Mutating a nanobody against a Pseudonocardia EthD family reductase

The target is an EthD family reductase from Pseudonocardia: MYLLTATYAHPDDPERFLAHFRDVHSPIVRRFPGLRHLSWSRCETADGTPPPDHLIARVGFADRESALAALASPAGKEAVDDLALFAGAGVRIDLGEEVVEL

The starting nanobody, numbered sequentially along the chain: QVQLVESGGSLVQPGGSLRLSCAASGRTSSILSMGWFRQAPGKEREFVAAIYLLTGSTNYADSAKGRFTLSRDNTKNTVYLQMNSLKPDDTAVYYCAAATKPAPLDREENYDYWGQGTQVTVSS

Folding the sequences together gives this model.
Amino acid sequence: MYLLTATYAHPDDPERFLAHFRDVHSPIVRRFPGLRHLSWSRCETADGTPPPDHLIARVGFADRESALAALASPAGKEAVDDLALFAGAGVRIDLGEEVVEL
Amino acid sequence: QVQLVESGGSLVQPGGSLRLSCAASGRTSSILSMGWFRQAPGKEREFVAAIYLLTGSTNYADSAKGRFTLSRDNTKNTVYLQMNSLKPDDTAVYYCAAATKPAPLDREENYDYWGQGTQVTVSS
């Protein structure tokens, strides 16, 4: 699978962030053409101290071409525009092939 | 850090066309969007156009819509502003800018890096 990974910085209002992410942003991503996988996790540390980032989302496609086509689609453009409404603290987006070892 | 280098500013007659280029170098992987602003003598700097580099989604100021086209070449980390049907009111220094965080693209305070500017003059 080919993954787009979004790593979100800590927002000023974590509850508002999660509500918007879950109720608005995630539904936009669910409309991506060629979407194979969508998951996210709230970040933690092994010792319970604050993690460096807030939330990591994973968006999966069959290949690089499918991922880029989804980003160029109307839903992809909606998703990027939506980032300004809840992710103003920052987001890092990484692209790469997932190598599955299990 | 990021460096932005504009080129293509020139003197043109009304109705003419120009293509501005902005090449980014340095830590370009941190850039989410790039845009163009302009400042005419005696005026505040104003938004012209911007693009999200990942998706190619564009936003235009009302004064640019229908006449200006913003495009990108991600293989060269370069954006282009094609300006057609130029008017004397388009005379300004044009600045390239780059943003590293999600925010409204039409606000200059949301851009972290700025070029030196290129002069565009439209006169008969």
């Amino acid at each position: 699978m080919y993954l787009l990974t979004a790593t979100y910085a800590h927002p000023d209002d974590p509850e508002r962030f999660l509500a918007h992410f879950r109720d608005v942003h995630s539904p936009i991503v669910r409309r991506f053409p060629g979407l194979r996988h969508l998951s996210w996790s709230r970040c933690e540390t092994a010792d319970g101290t604050p993690p460096p980032d807030h939330l990591i989302a994973r968006v999966g496609f069959a290949d690089r071409e499918s991922a880029l086509a989804a980003l160029a689609s109307p839903a992809g453009k909606e998703a990027v525009d939506d980032l300004a409404l809840f992710a103003g603290a920052g987001v890092r987006i990484d692209l790469g092939e997932e190598v599955v070892e299990l | 850090q990021v460096q932005l280098v504009e080129s293509g500013g020139s003197l043109v007659q009304p109705g003419g066309s120009l293509r501005l280029s902005c090449a980014a170098s340095g830590r370009t992987s941190s850039i989410l969007s790039m845009g163009w602003f302009r400042q005419a003598p005696g005026k505040e700097r104003e938004f012209v156009a911007a693009i999200y580099l990942l998706t190619g989604s564009t936003n235009y100021a009302d004064s640019a819509k229908g006449r200006f086209t913003l495009s990108r070449d991600n293989t060269k980390n370069t954006v282009y502003l094609q300006m057609n049907s130029l008017k004397p009111d388009d005379t300004a220094v044009y600045y390239c800018a780059a943003a590293t965080k999600p925010a409204p693209l039409d606000r200059e305070e949301n851009y972290d890096y700025w070029g030196q500017g290129t002069q565009v003059t439209v006169s008969s």

All structures here, and all verdicts on whether a mutation helps, hurts or leaves binding alone, come from computation rather than measurement.

Trial 1. K101→T, in the nanobody's CDR3, comes out behind the starting design in the prediction. It replaces a long, positively charged side chain with a short, neutral, branched one. Neither version can be placed on the target with confidence, so there are no trustworthy contacts to explain the difference. The starting design remains the running best.

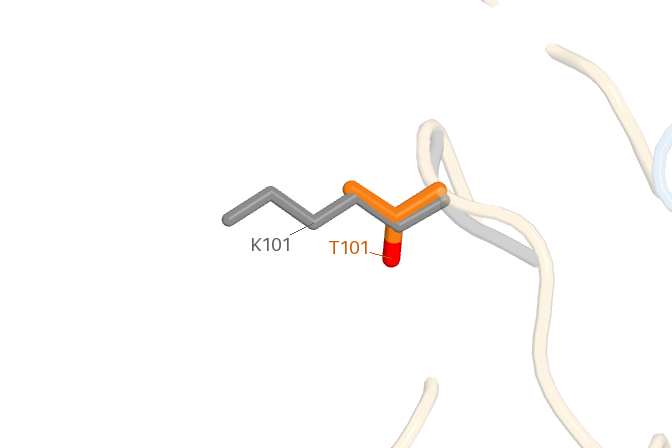
Nanobody K101→T, with the old binder laid onto the new pose and no target residue near enough to draw; close-ups show the old side chain in gray, the new one in orange and target residues in blue. In every panel, a dashed line is a polar contact in that particular model; the text counts only contacts that most of the models share.

Trial 2. A103→R, also in CDR3, is predicted to bind better. With alanine the model has no reliable placement, whereas the arginine lies against target G88 and hydrogen bonds to its backbone. G88 is in a loop, and glycine has no side chain to shield the main chain, so a long hydrogen bond donor plausibly makes a good partner. The running best now carries R103.

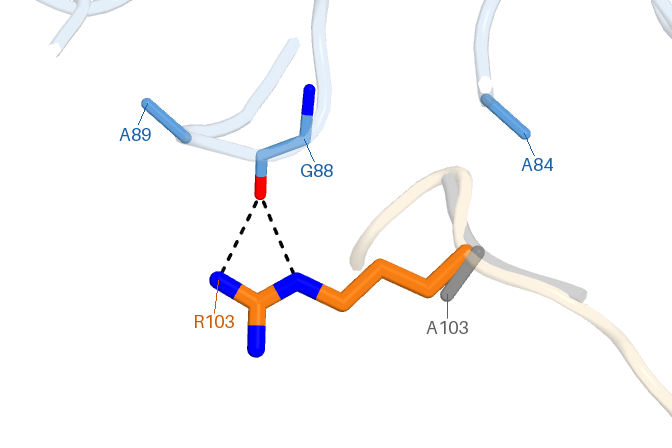
Nanobody A103→R beside target A84, G88 and A89.

Trial 3. With S57→T in CDR2, the design ranks far lower. The serine rests against K77 on a target helix, but the threonine variant has no dependable docked position. Threonine keeps the hydroxyl and adds only a methyl group, which suggests that there is little room here for a branch so close to the backbone. S57 stays.

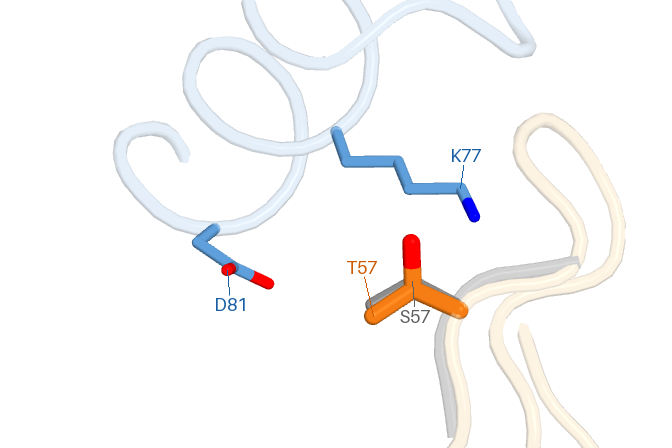
Nanobody S57→T, laid onto the earlier design's pose, with target K77 and D81.

Trial 4. The modelled interface deteriorates sharply with R103→L. Arginine supplies both contact with target G88 and a hydrogen bond to its backbone, and with leucine the pose becomes uncertain altogether. Leucine is shorter and its side chain cannot donate a hydrogen bond, so the likely cost is the loss of that polar anchor. The running best keeps its arginine.

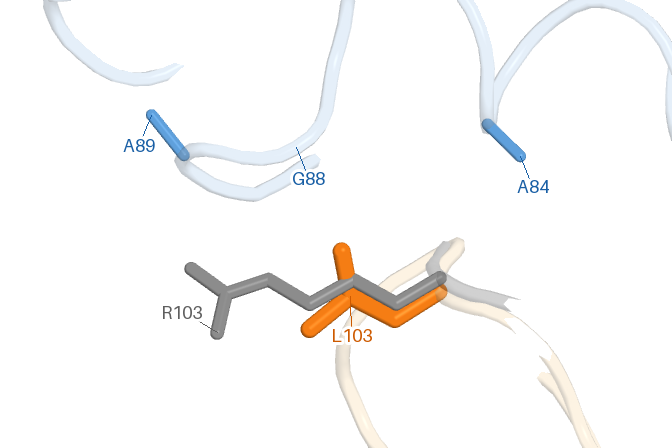
Nanobody R103→L with target A84, G88 and A89.

Trial 5. L54→E, in CDR2, is predicted to bind much worse. The leucine sits against target L71 and I93, a hydrophobic patch where a helix meets a strand. With glutamate, the model no longer settles on a binding mode. Burying a carboxylate among aliphatic side chains means stripping away its water with nothing to compensate, a reasonable explanation for the drop. The mutation is discarded.

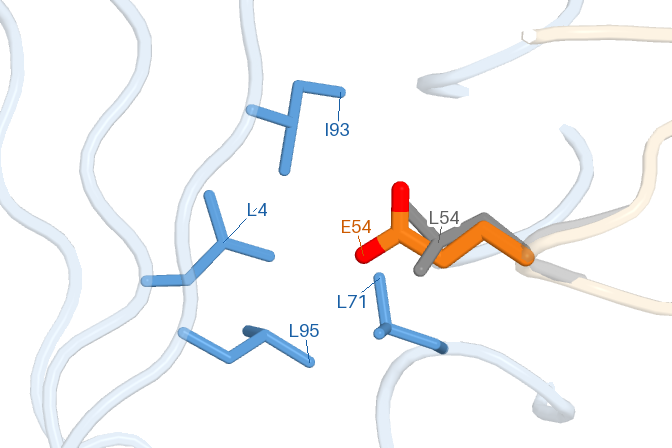
Nanobody L54→E, laid onto the earlier design's pose, with target L4, L71, I93 and L95.

Trial 6. Next door in CDR2, T55→H ranks lower than the running best. The threonine contacts target L71 and V80, while the histidine variant cannot be positioned reliably. An imidazole ring needs considerably more space than threonine, and it may not find that space so close to the helical surface. T55 is retained.

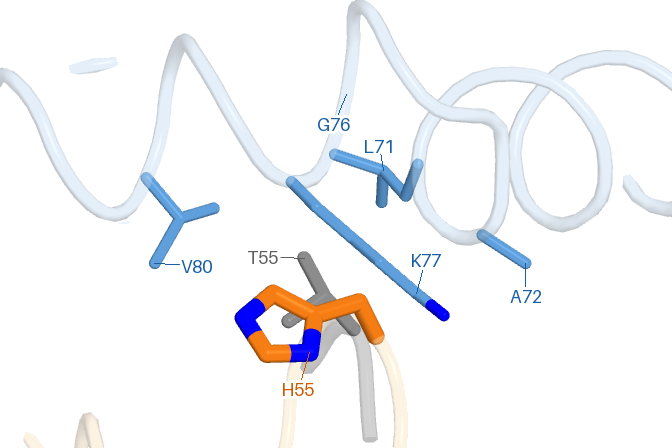
Nanobody T55→H with target L71, A72, G76, K77 and V80.

Trial 7. T55→R comes out far behind in the prediction. Again, threonine's contacts with target L71 and V80 give way to an uncertain pose. Arginine brings both length and charge to a spot bordered by nonpolar side chains, and target K77 is nearby with a positive charge of its own. Bulk would account for both replacements so far, with charge perhaps adding to the penalty here. The running best is unchanged.

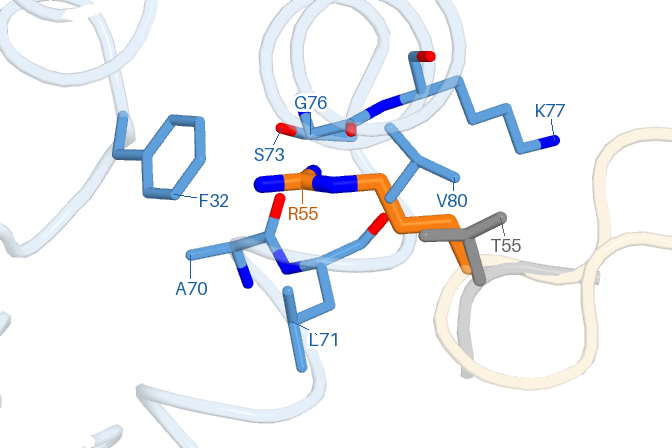
Nanobody T55→R, laid onto the earlier design's pose, with the target's F32, A70, L71, S73, G76, K77 and V80.

Trial 8. L32→F, in the nanobody's CDR1, improves the modelled interface. The leucine only grazes target V91, whereas the phenylalanine makes proper contact with V80 and L83 on the helix. The larger aromatic side chain appears to reach hydrophobic surface that leucine leaves uncovered, and burying such surface is generally favorable. F32 joins R103 in the running best.

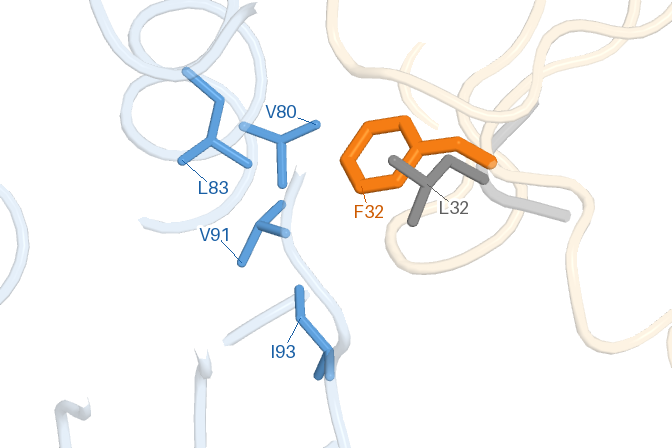
Nanobody L32→F with target V80, L83, V91 and I93.

Trial 9. The design with L54→S ranks much lower. Leucine's packing against target L71 and I93 is replaced by a pose too uncertain to read. Serine is uncharged, so the earlier glutamate result is probably about more than charge. Both replacements take away a hydrophobic side chain, which suggests that this patch needs to be covered by one. L54 stays.

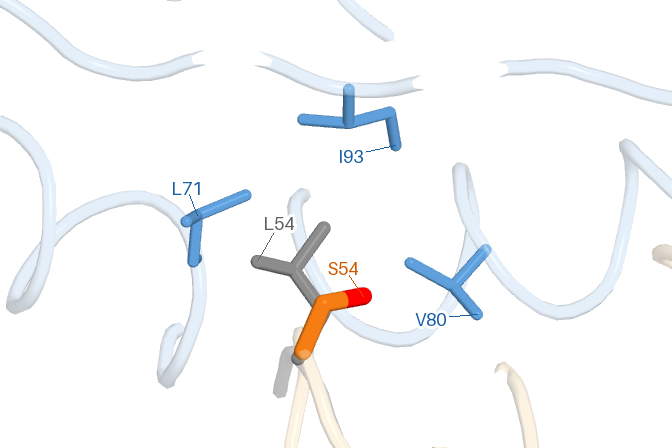
Nanobody L54→S, laid onto the earlier design's pose, with target L71, V80 and I93.

Trial 10. R103→M is predicted to bind far worse. Where arginine holds target G88 through packing and a backbone hydrogen bond, methionine yields no convincing placement. Methionine is a fair mimic of arginine's flexible stem but lacks the guanidinium tip. Taken with leucine, this points to the polar end as the important part, and R103 is kept.

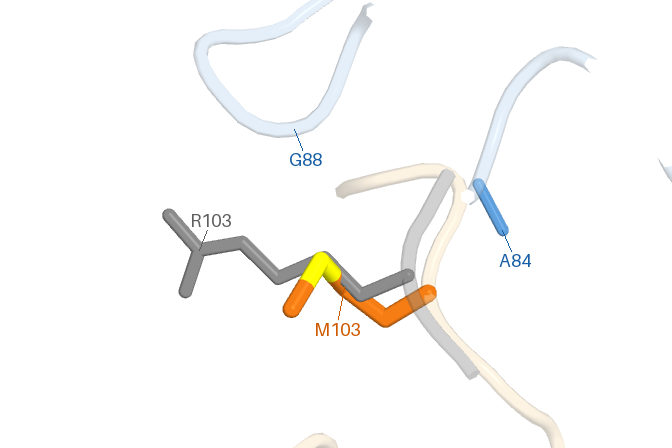
Nanobody R103→M with target A84 and G88.

Trial 11. Y52→R, in CDR2, comes out ahead in the prediction. The tyrosine lies against target V80 and D81, and the arginine instead forms a salt bridge with D81. Elsewhere, nanobody T55 picks up contact with target K77, and nanobody P102 gains a main-chain hydrogen bond to the backbone of target A84. Pairing the aspartate with an opposite charge is the most direct explanation, though those other adjustments may contribute. The running best now has F32, R52 and R103.

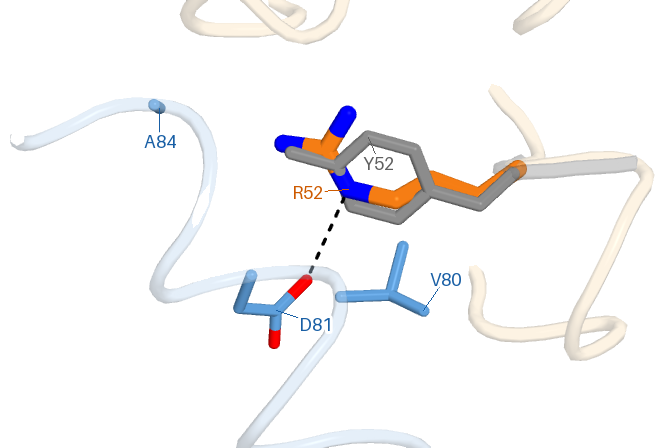
Nanobody Y52→R with target V80, D81 and A84.

Trial 12. R103→I falls far behind the running best in the prediction. This variant does have a readable pose, in which isoleucine merely brushes target A84 and G88 and the arginine's hydrogen bond to the G88 backbone is gone. That supports the inference from leucine and methionine: this stretch of the target seems to offer a polar backbone site and little for a greasy side chain to grip. Arginine remains.

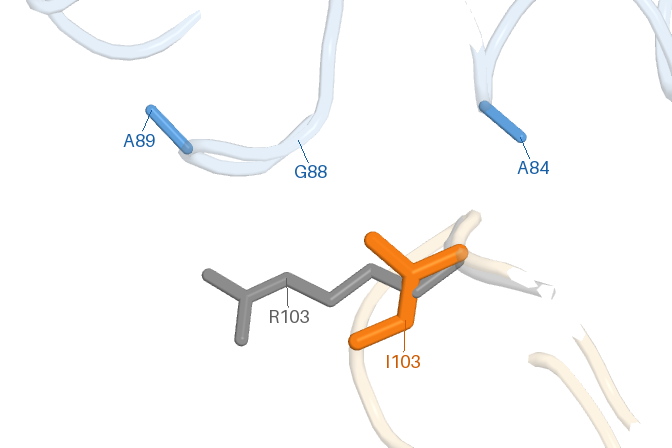
Nanobody R103→I with target A84, G88 and A89.

Trial 13. With S57→D, predicted binding is much worse. Aspartate touches target K77 just as serine does, but it also puts a negative charge close to target D81. An acid beside a lysine might look attractive, yet repulsion from D81 probably outweighs any benefit. Since neutral threonine also does poorly, the position may be sensitive to size as well as charge. S57 is retained.

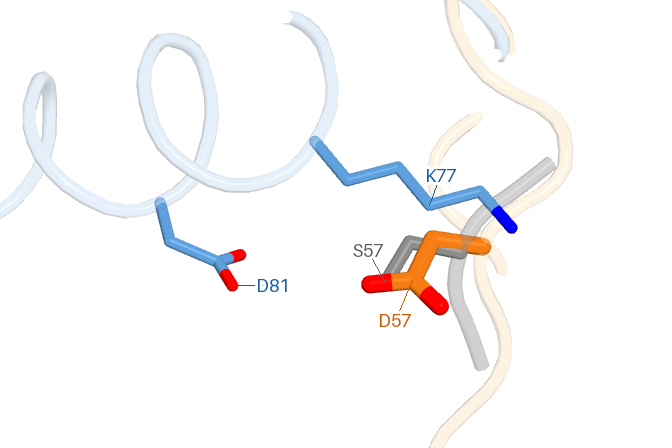
Nanobody S57→D with target K77 and D81.

Trial 14. T55→S improves the modelled interface by a large margin. Serine touches the same target residues as threonine does in the running best, K77 and V80, and the differences appear around it. Nanobody R52 and L54 both gain contact with V80, and S57 gains a hydrogen bond to target D81, while the backbone hydrogen bond between nanobody P102 and target A84 is lost. A plausible reading is that removing a methyl group lets CDR2 settle more snugly against the helix. That would also fit the poor showing of the bulkier histidine and arginine. S55 is carried forward.

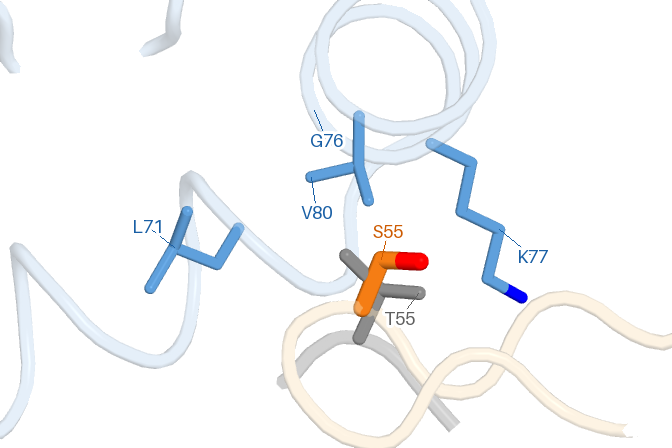
Nanobody T55→S with target L71, G76, K77 and V80.

Trial 15. S55→R ranks far lower. The serine fits against target K77 and V80, and with arginine the model loses its confidence in the placement. This repeats the result of trial 7 in a design that has since acquired F32 and R52, so the problem seems to belong to the site itself. It is probably too tight for arginine, and the neighboring lysine may make matters worse. The running best keeps S55.

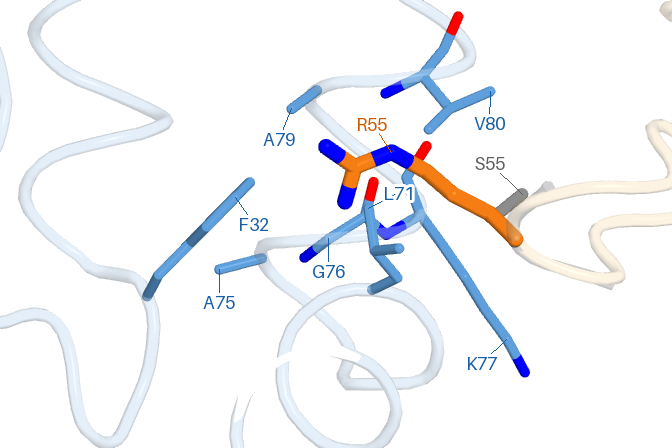
Nanobody S55→R, laid onto the earlier design's pose, with the target's F32, L71, A75, G76, K77, A79 and V80.

Trial 16. L54→V is predicted to bind worse. Valine reaches the same target residues as leucine, L71, V80 and I93, and the backbone hydrogen bond from nanobody P102 to target A84 even returns, so the contacts alone do not explain the decline. Being one carbon shorter, valine may fill the patch less completely. It does keep a defined pose, unlike glutamate or serine, consistent with a need for hydrophobic character here. L54 stays.

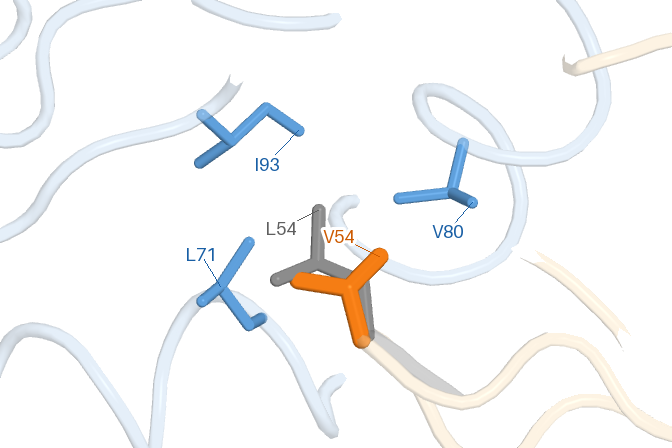
Nanobody L54→V with target L71, V80 and I93.

The best design overall is the one from trial 14, carrying L32→F, Y52→R, T55→S and A103→R. It ranks far higher than the starting nanobody, and its predicted interface is confident.

Its sequence is: QVQLVESGGSLVQPGGSLRLSCAASGRTSSIFSMGWFRQAPGKEREFVAAIRLLSGSTNYADSAKGRFTLSRDNTKNTVYLQMNSLKPDDTAVYYCAAATKPRPLDREENYDYWGQGTQVTVSS

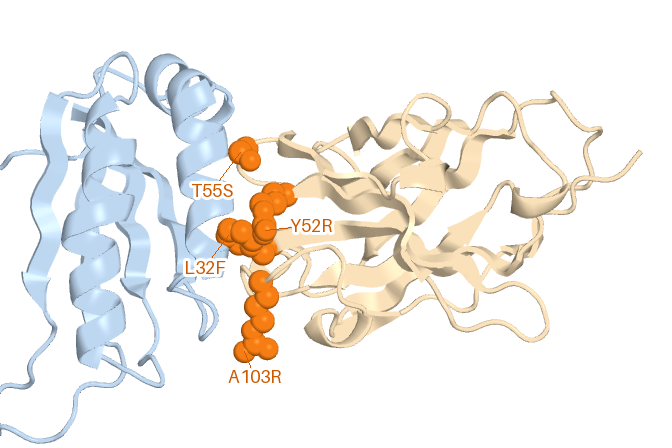
The whole final complex, with the target in pale blue, the nanobody in pale orange and the side chains that differ from the start as orange spheres.

For this target, the predictions favor hydrophobic coverage around V80, flanked by polar anchors at D81 and the G88 backbone. The coverage comes from a phenylalanine at nanobody position 32, against target V80 and L83, and a leucine at 54, against target L71, V80 and I93. The anchors are an arginine at 52 for the salt bridge to D81 and an arginine at 103 for the hydrogen bond to G88. Serine is favored at both 55 and 57, where CDR2 runs close to target K77, with S57 also bonding to D81. In CDR3, K101 contacts target A89, and P102 rests against target L83, A87, G90 and V91, though that proline is never varied.

The predictions disfavor polar or shorter side chains at nanobody position 54, anything bulkier than serine at 55 or 57, an acid near target D81, and hydrophobic substitutes for R103. Even a single methyl group makes a large predicted difference where CDR2 meets the helix, so the side chains at 55 and 57 are best kept small.